# Nanobody design against an Oscillospiraceae metal-dependent hydrolase

The target is a metal-dependent hydrolase from Oscillospiraceae, or possibly one domain of it.

Target sequence: MTAETDYKLIRSKRKSVSIEIKPDMTVIVRAPKYLPKREIDAFVNEKSEWIAKHIEKLKEAENTFSDIEPLSELQLRELTERAKPVFETKCRYYADIIGVEYNRITVRHQKTKWGSCSSKKNLNFNCLLLLAPPEVLDAVVVHELCHLKHMNHSKSFYDEVLKVYPDYKKWNGWLKRNGAQLLKRI

Starting nanobody (VHH), numbered sequentially along the chain: QVQLQESGGGLVMTGGSLRLSCAVSGRSISNYDFAWFRQAPGKEREFVSGMYLGVRQLYSADSVKDRFTISRDKTKNTVYLQMNSLKPEDTAVYYCAAVDFLKYSDIDNEGDYDYWGQGTQVTVSS

Computed backbone of the complex, before any changes:
């Protein structure tokens, strides 16, 4: 028995039909402007088993994390305590490479920033970063330390960042895509 | 004090499916990151699939991507590995591993995991 697939149809200037399944399980079909609906429906029906399997994978992932809640006050305190020596070690390592000195490091939880660097050379980091892949922490540390040489986000700032950490864009990109989800833990 | 016990291994034909279970005792699975590793005869142990609870993300090695899925069931305090489209090269002893999710760790580095099961054998025949 073949299940009917509900989908949202978007017509545009294109040559082929594509199927996209969004994280919320919405099925988006993009098709050529003048392709008959019946032919689109036939293509979607032909792919119905693939669509159903994809939706089942999304449901399994959602169920796996369905019990995840914001961190308790105790967990946030523990995370902050564990994060401080990690950021201290990374800052010492990268400050030597960059050739800069900083005053102090503060670790706290916040909903607005992952890190900052003040004019007094004080560094601040979000403890939630400890929950991300280690490469993300490196990206944030290098970013903030490079502010000790370049106060704004100029070309020379990013040239310094990329010189020190060539994979910066990859891991900063990860943070842009996943940061909002991470912030839901507070 | 966390104890991990794998089960569900066995003999399966190429193209078949198998689901491994990792029963967790002593602590709730809600506070741990989990991963599956495997070791084939004469080879080093390698990462298969894992999860980061902090960022709610699943990771899999390229060799098993789209075929294997890690999951868990809090009510049974159990972690799973669903293995589909099995191949002879998937033959190995499979291990469940855990680490406190608040610990600074790398998902695919076996040295970062503090708790290990004893393993379950999976054999995929032609």
């Amino acid at each position: 028995m073949t299940a009917e697939t509900d989908y949202k149809l978007i017509r545009s200037k294109r040559k082929s039909v594509s199927i996209e399944i969004k994280p919320d399980m919405t099925v988006i079909v993009r098709a050529p402007k003048y392709l008959p609906k019946r032919e689109i429906d036939a293509f979607v029906n032909e792919k119905s088993e693939w669509i159903a399997k994809h939706i089942e994978k999304l449901k399994e992932a959602e169920n796996t994390f369905s019990d995840i809640e914001p961190l308790s006050e105790l967990q946030l305190r523990e995370l902050t305590e564990r994060a401080k020596p990690v950021f201290e070690t990374k800052c010492r390592y990268y400050a030597d490479i960059i050739g800069v000195e900083y005053n102090r490091i503060t670790v706290r939880h916040q909903k607005t920033k992952w890190g900052s660097c003040s004019s007094k050379k004080n560094l601040n980091f979000n403890c939630l970063l400890l929950l991300a892949p280690p490469e993300v922490l490196d990206a944030v540390v290098v970013h903030e330390l490079c502010h000790l040489k370049h106060m704004n986000h100029s070309k020379s700032f990013y040239d310094e960042v990329l010189k020190v950490y060539p994979d910066y864009k990859k891991w900063n990109g990860w943070l842009k895509r996943n940061g909002a989800q991470l912030l839901k833990r507070i | 004090q966390v104890q991990l016990q794998e089960s569900g291994g066995g003999l399966v034909m190429t193209g078949g499916s198998l689901r491994l279970s990792c029963a967790v005792s002593g602590r709730s699975i809600s506070n741990y990151d989990f991963a599956w590793f495997r070791q084939a005869p004469g080879k080093e142990r390698e990462f298969v699939s894992g999860m980061y609870l902090g960022v709610r993300q699943l990771y899999s090695a390229d060799s098993v991507k789209d075929r294997f899925t890690i999951s868990r069931d809090k009510t049974k305090n159990t972690v799973y590995l669903q293995m589909n489209s099995l191949k002879p090269e998937d033959t190995a002893v499979y291990y469940c591993a855990a680490v406190d999710f608040l610990k600074y760790s790398d998902i695919d580095n076996e040295g970062d995991y503090d708790y290990w099961g004893q393993g379950t054998q999976v054999t995929v025949s032609s």

All structures and binding outcomes here are computational predictions, and none has been measured.

## 1. L102->G

For the L102->G variant, predicted binding to the target deteriorates sharply. In the starting design, this CDR3 leucine lies against Q75, E78 and L79 on a target helix. Glycine removes the side chain and loosens the backbone, and the variant has no reliable modelled pose. The starting sequence remains the working design.

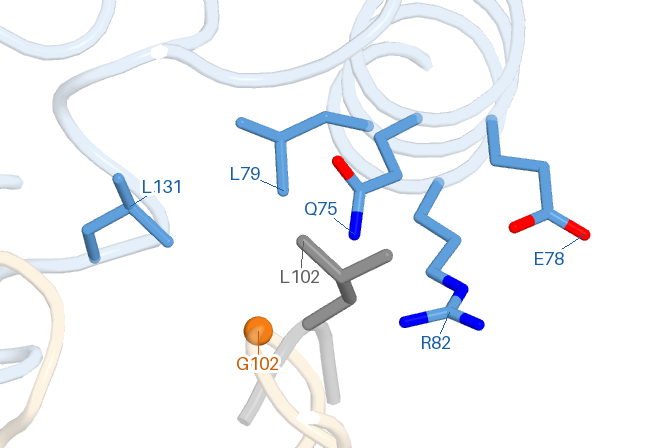
L102->G near target Q75, E78 and L79, with the old side chain in gray, the new one in orange and target residues in blue. Dashes in these pictures mark polar contacts in a single prediction; the text goes by what most predictions agree on, which may be fewer bonds.

## 2. L53->G

L53->G is predicted to make the nanobody bind much worse. L53, in CDR2, rests on target F65 and I68, and its backbone hydrogen-bonds to target R185. Glycine could in principle keep that bond but cannot cover the two hydrophobic residues, which may be why no convincing complex emerges. L53 stays.

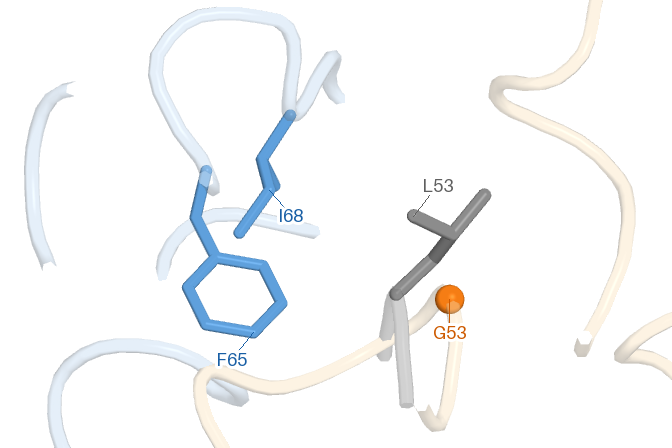
L53->G beside target F65 and I68.

## 3. L102->A

When L102->A is introduced, the complex is expected to be far weaker. Alanine is less flexible than glycine, yet the binding pose is again uncertain. Together, the two variants suggest that the leucine's reach matters: a methyl group is probably too short to cover target L79 and the aliphatic parts of Q75 and E78. The change is dropped.

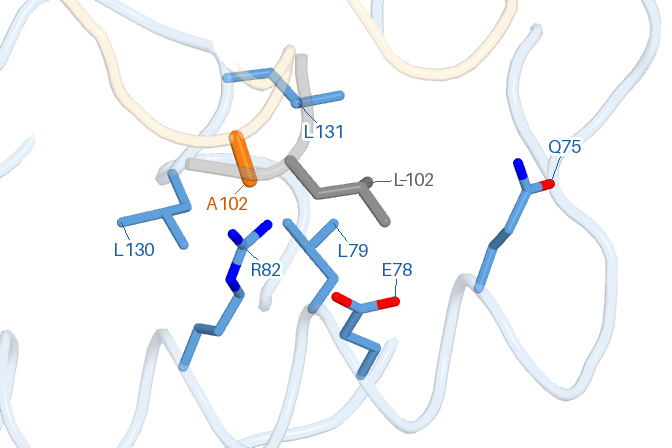
L102->A with target Q75, E78, L79 and R82.

## 4. Y104->P

The computed effect of Y104->P on binding is unfavorable. The CDR3 tyrosine spreads over target V86, K90, L130, P134 and L137 and hydrogen-bonds to K90, whereas proline reaches only L130. Binder D106 also leaves target P134 and E135, and binder S30 loses its hydrogen bond to target D67. A short, rigid residue seems poorly suited to this broad patch, and Y104 is retained.

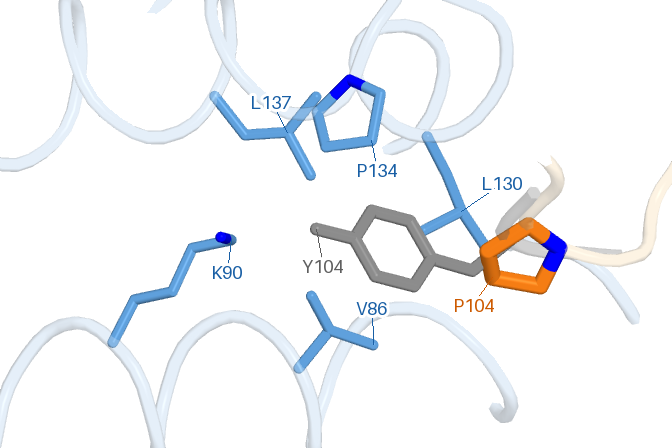
Y104->P among target V86, K90, L130, P134 and L137.

## 5. S30->R + V55->W + L58->Y + D100->E

After S30->R + V55->W + L58->Y + D100->E, the binder shows a large predicted loss in affinity relative to the working design. Beforehand, S30 in CDR1 hydrogen-bonds to target D67. In CDR2, V55 contacts target W174 and L182, and L58 contacts target A61 and F65. D100 in CDR3 forms a salt bridge with target R82, close to the like-charged E78.

Every replacement is larger, so crowding is plausible, but there is no dependable pose to inspect and no single change can be blamed. None is kept.

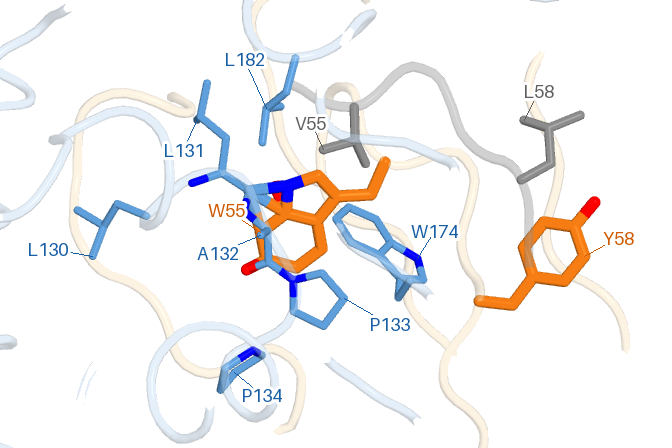
V55->W and L58->Y, with target residues including P133, W174 and L182.

## 6. G54->K

Modelling G54->K suggests poorer binding to the target. This CDR2 glycine hydrogen-bonds through its backbone to target R185. Lysine gives up that bond and leans on target L131, perhaps because its positive charge is unwelcome near the arginine. Binder V55, F101 and L102 gain contacts, but the hydrogen bond from binder S30 to target D67 and the salt bridge from framework D66 to target K57 disappear. The working design is unchanged.

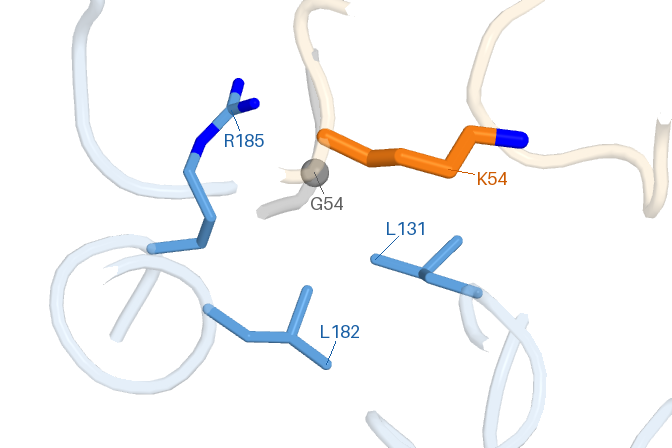
G54->K near target L131, L182 and R185.

## 7. K103->D

For the K103->D variant, binding probably deteriorates a great deal. K103 in CDR3 only grazes target R82, and the aspartate variant cannot be placed on the target with confidence. That faint contact does not explain so large an effect. Reversing the charge might disturb the loop between binder L102 and Y104, but this is conjecture. K103 stays.

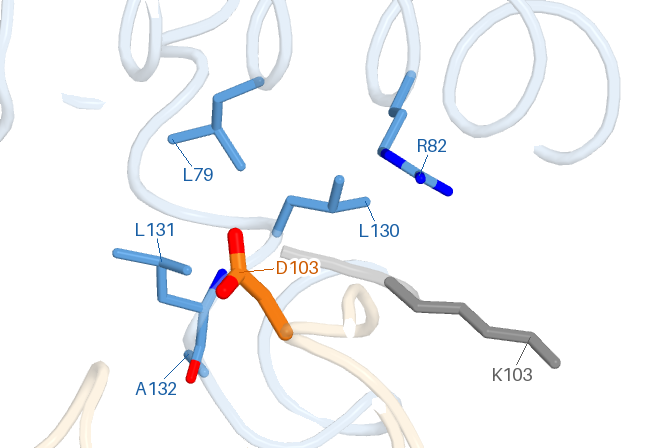
K103->D overlaid on the working design's pose, near target L79, R82 and L130.

## 8. D106->Y

D106->Y is predicted to make the nanobody bind better. The CDR3 aspartate touches target P134 but sits close to the negatively charged E135. Tyrosine packs against both, so the gain likely comes from removing a repulsion and adding a ring that suits the proline surface. Although binder R56 loses contact with target Q181, this variant becomes the working design.

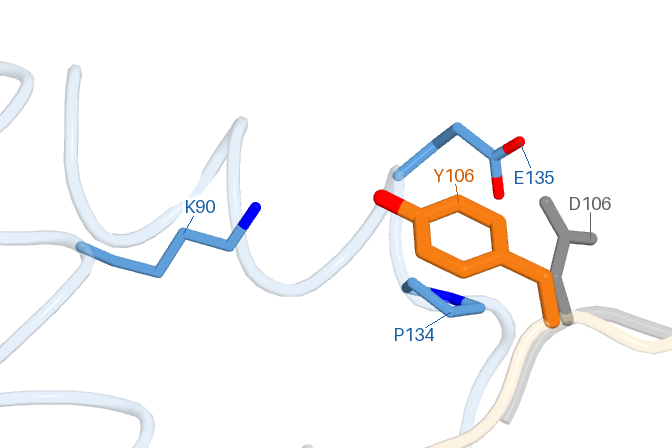
D106->Y beside target K90, P134 and E135.

## 9. G54->N

When G54->N is introduced, the modelled complex is tighter. Like the lysine tried earlier, asparagine reaches target L131, but it also hydrogen-bonds to target R185, as the glycine backbone did. A small neutral amide appears to add packing without bringing a positive charge near the arginine.

CDR2 adjusts around it. Binder Y52 trades packing on target P133 for a hydrogen bond to the L131 backbone, V55 meets target N178, and R56 bonds to the target F65 backbone. Binder M51 leaves F65, and L53 loses its backbone bond to R185. N54 joins Y106 in the working design.

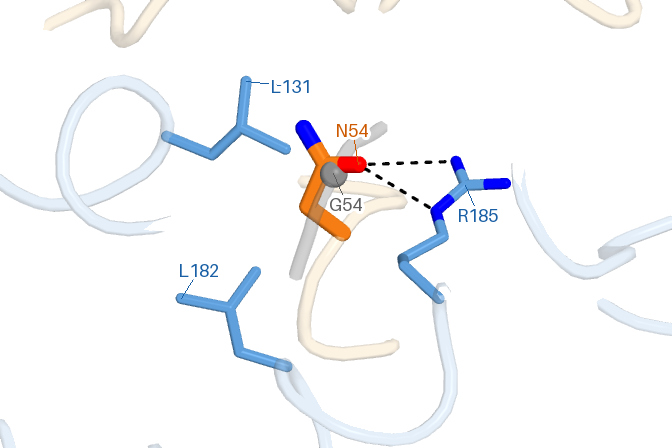
G54->N with target L131, L182 and R185.

## 10. F34->Y

The predicted effect of F34->Y on binding is essentially null. Neither residue at this CDR1 position makes lasting contact with the target, so the added hydroxyl has no evident partner there. Binder F101 loses its contact with target R185 at little apparent cost. The working design keeps F34.

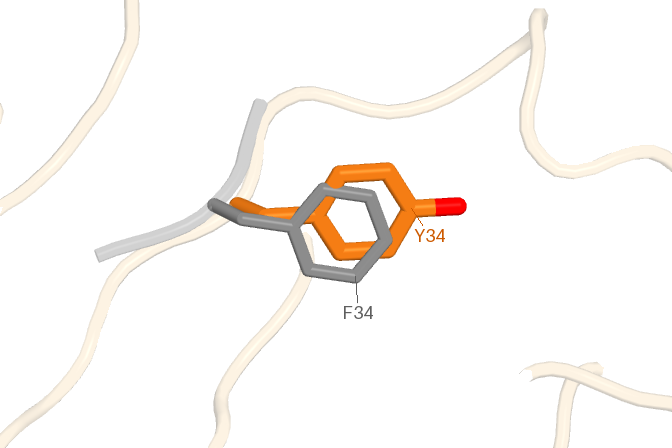
F34->Y, with no target residue close enough to be drawn.

## 11. N54->D + L58->I + F101->I + Y104->V

After N54->D + L58->I + F101->I + Y104->V, expected affinity falls far below that of the working design. In that design's model, N54 contacts target L131 and R185, L58 rests on target F65, and F101 lies against target L71 and R185. Y104 is placed differently here, running along target L131 to P134 with a backbone hydrogen bond to L130.

The variant swaps two aromatic rings for smaller branched side chains, reshapes a leucine and adds a charge. No trustworthy pose results, and the individual effects cannot be separated. All four changes are discarded.

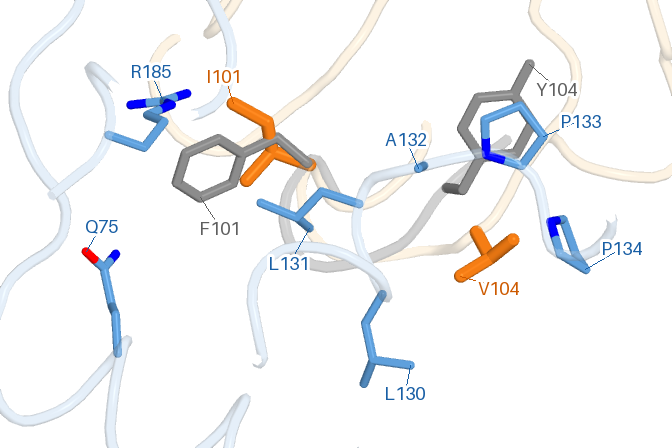
Y104->V and F101->I overlaid on the working design's pose, near target L130 to P134 and R185.

## 12. L53->S

Modelling L53->S suggests much poorer binding. Where leucine covers target F65 and I68, serine only brushes I68 and R185. The contacts that binder Y52, V55 and R56 gained with N54 are lost, and new ones from binder M51, Y52 and Q57 do not compensate. As with glycine, the likely problem is too little hydrophobic bulk, and L53 stays.

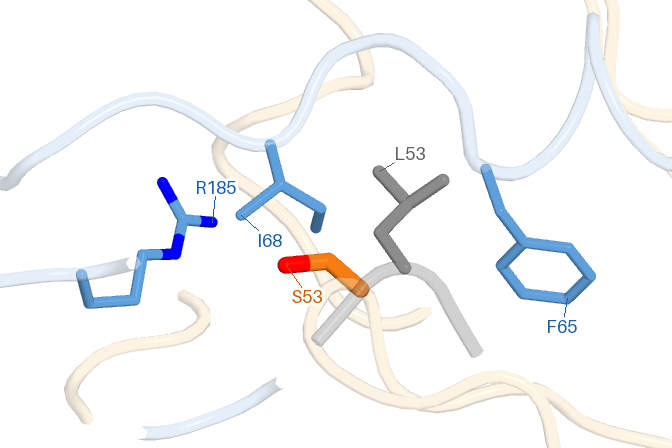
L53->S near target F65, I68 and R185.

## 13. R56->Y

For the R56->Y variant, predicted binding is about unchanged. The CDR2 arginine packs against target F65 and Q181 and hydrogen-bonds to the F65 backbone. Tyrosine loses the bond but extends its packing to target I68, K184 and R185. Binder M51 regains target F65, while binder L102 loses target L71. The wider contact seems only to offset the losses, and R56 is retained.

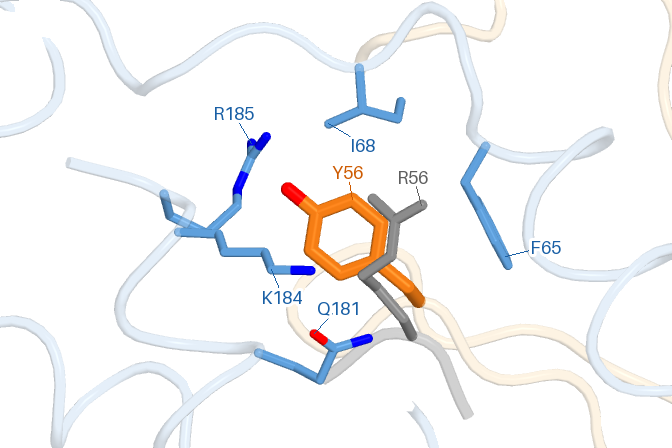
R56->Y among target F65, I68, Q181, K184 and R185.

## 14. F34->Y + Y52->R + S105->Y + D108->K

F34->Y + Y52->R + S105->Y + D108->K is predicted to make the nanobody bind better. In CDR2, R52 packs on target P133, replacing the tyrosine's hydrogen bond to the target L131 backbone. In CDR3, Y105 lightly touches target P134, whereas serine had no steady contact. Binder positions 34 and 108 remain without stable target contacts.

Elsewhere, binder Q57 gains packing and a hydrogen bond with target W174, and framework S71 meets target E60. Binder S30, V55 and F101 lose contacts with target D67, N178 and L71, respectively. A modest repositioning may underlie the gain, but no one change can take the credit, and F34->Y alone was neutral. All four are carried forward.

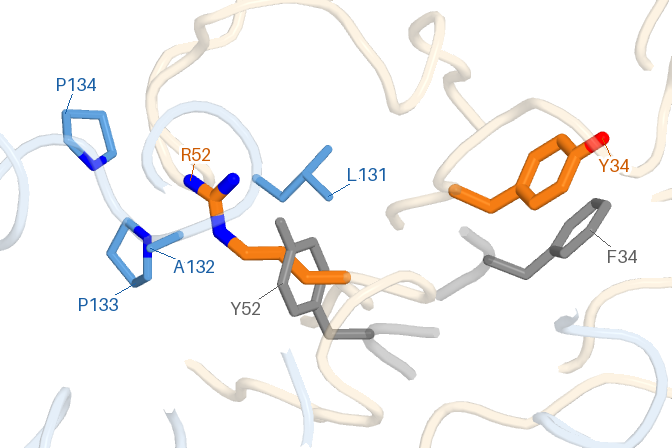
Y52->R and F34->Y, with target L131, A132, P133 and P134.

## 15. Y104->R

When Y104->R is introduced, the computed complex is about as tight as before. Here the tyrosine occupies its original patch, hydrogen-bonded to target K90. Arginine keeps the packing on target V86, L130 and P134, bonds to the P134 backbone and forms a salt bridge with target D138. Binder Y106 also picks up target E135.

However, arginine loses target L137 and puts a positive charge beside K90 in place of the hydrogen bond. These effects plausibly cancel, and Y104 stays.

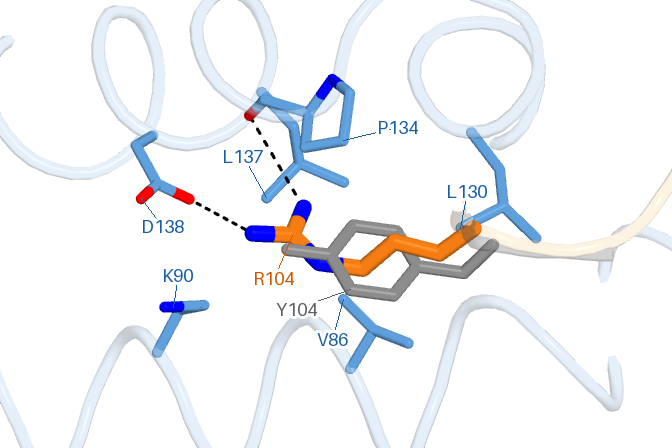
Y104->R among target V86, K90, L130, P134, L137 and D138.

## Final design

The best design overall is variant 14, which carries F34->Y + Y52->R + G54->N + S105->Y + D106->Y + D108->K. It is predicted to bind far better than the starting nanobody, with a confidently modelled interface.

Final sequence: QVQLQESGGGLVMTGGSLRLSCAVSGRSISNYDYAWFRQAPGKEREFVSGMRLNVRQLYSADSVKDRFTISRDKTKNTVYLQMNSLKPEDTAVYYCAAVDFLKYYYIKNEGDYDYWGQGTQVTVSS

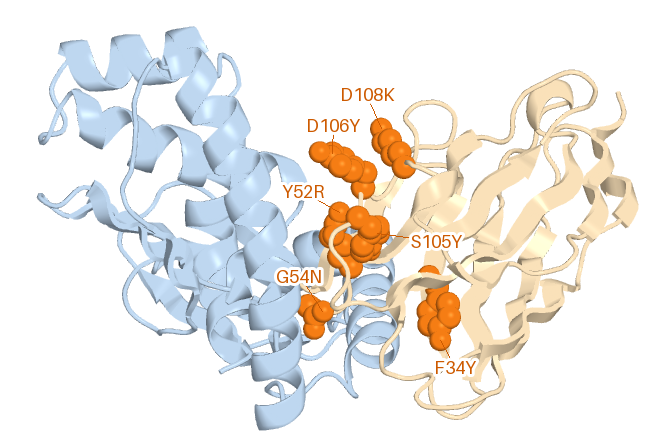
The whole final complex, with the target in pale blue, the binder in pale orange and side chains that differ from the start as orange spheres.

## What the predictions favor for this target

The predictions favor substantial hydrophobic side chains at two binder positions: L53 against target F65, and L102 against target L71, Q75, E78 and L79. Position 104 appears to need a large residue spanning target V86, L130 and P134, with tyrosine and arginine faring similarly. At 106, tyrosine is preferred to an acid beside target P134 and E135. At 54, neutral asparagine against target L131 does best among the single changes, although its bond to R185 is absent from the final model. Position 56 accepts arginine or tyrosine over target F65.

Supporting contacts, not tested individually, come from binder V55 and Q57 around target W174, L58 on target F65, R52 on target P133, the salt bridge from D100 to target R82, and framework S71 and R72 on target E60 and T64.

The predictions argue against small residues at binder positions 53 and 102, proline at 104, lysine at 54 and aspartate at 103. They also give little reason to add contacts when doing so sacrifices a hydrogen bond or brings like charges together.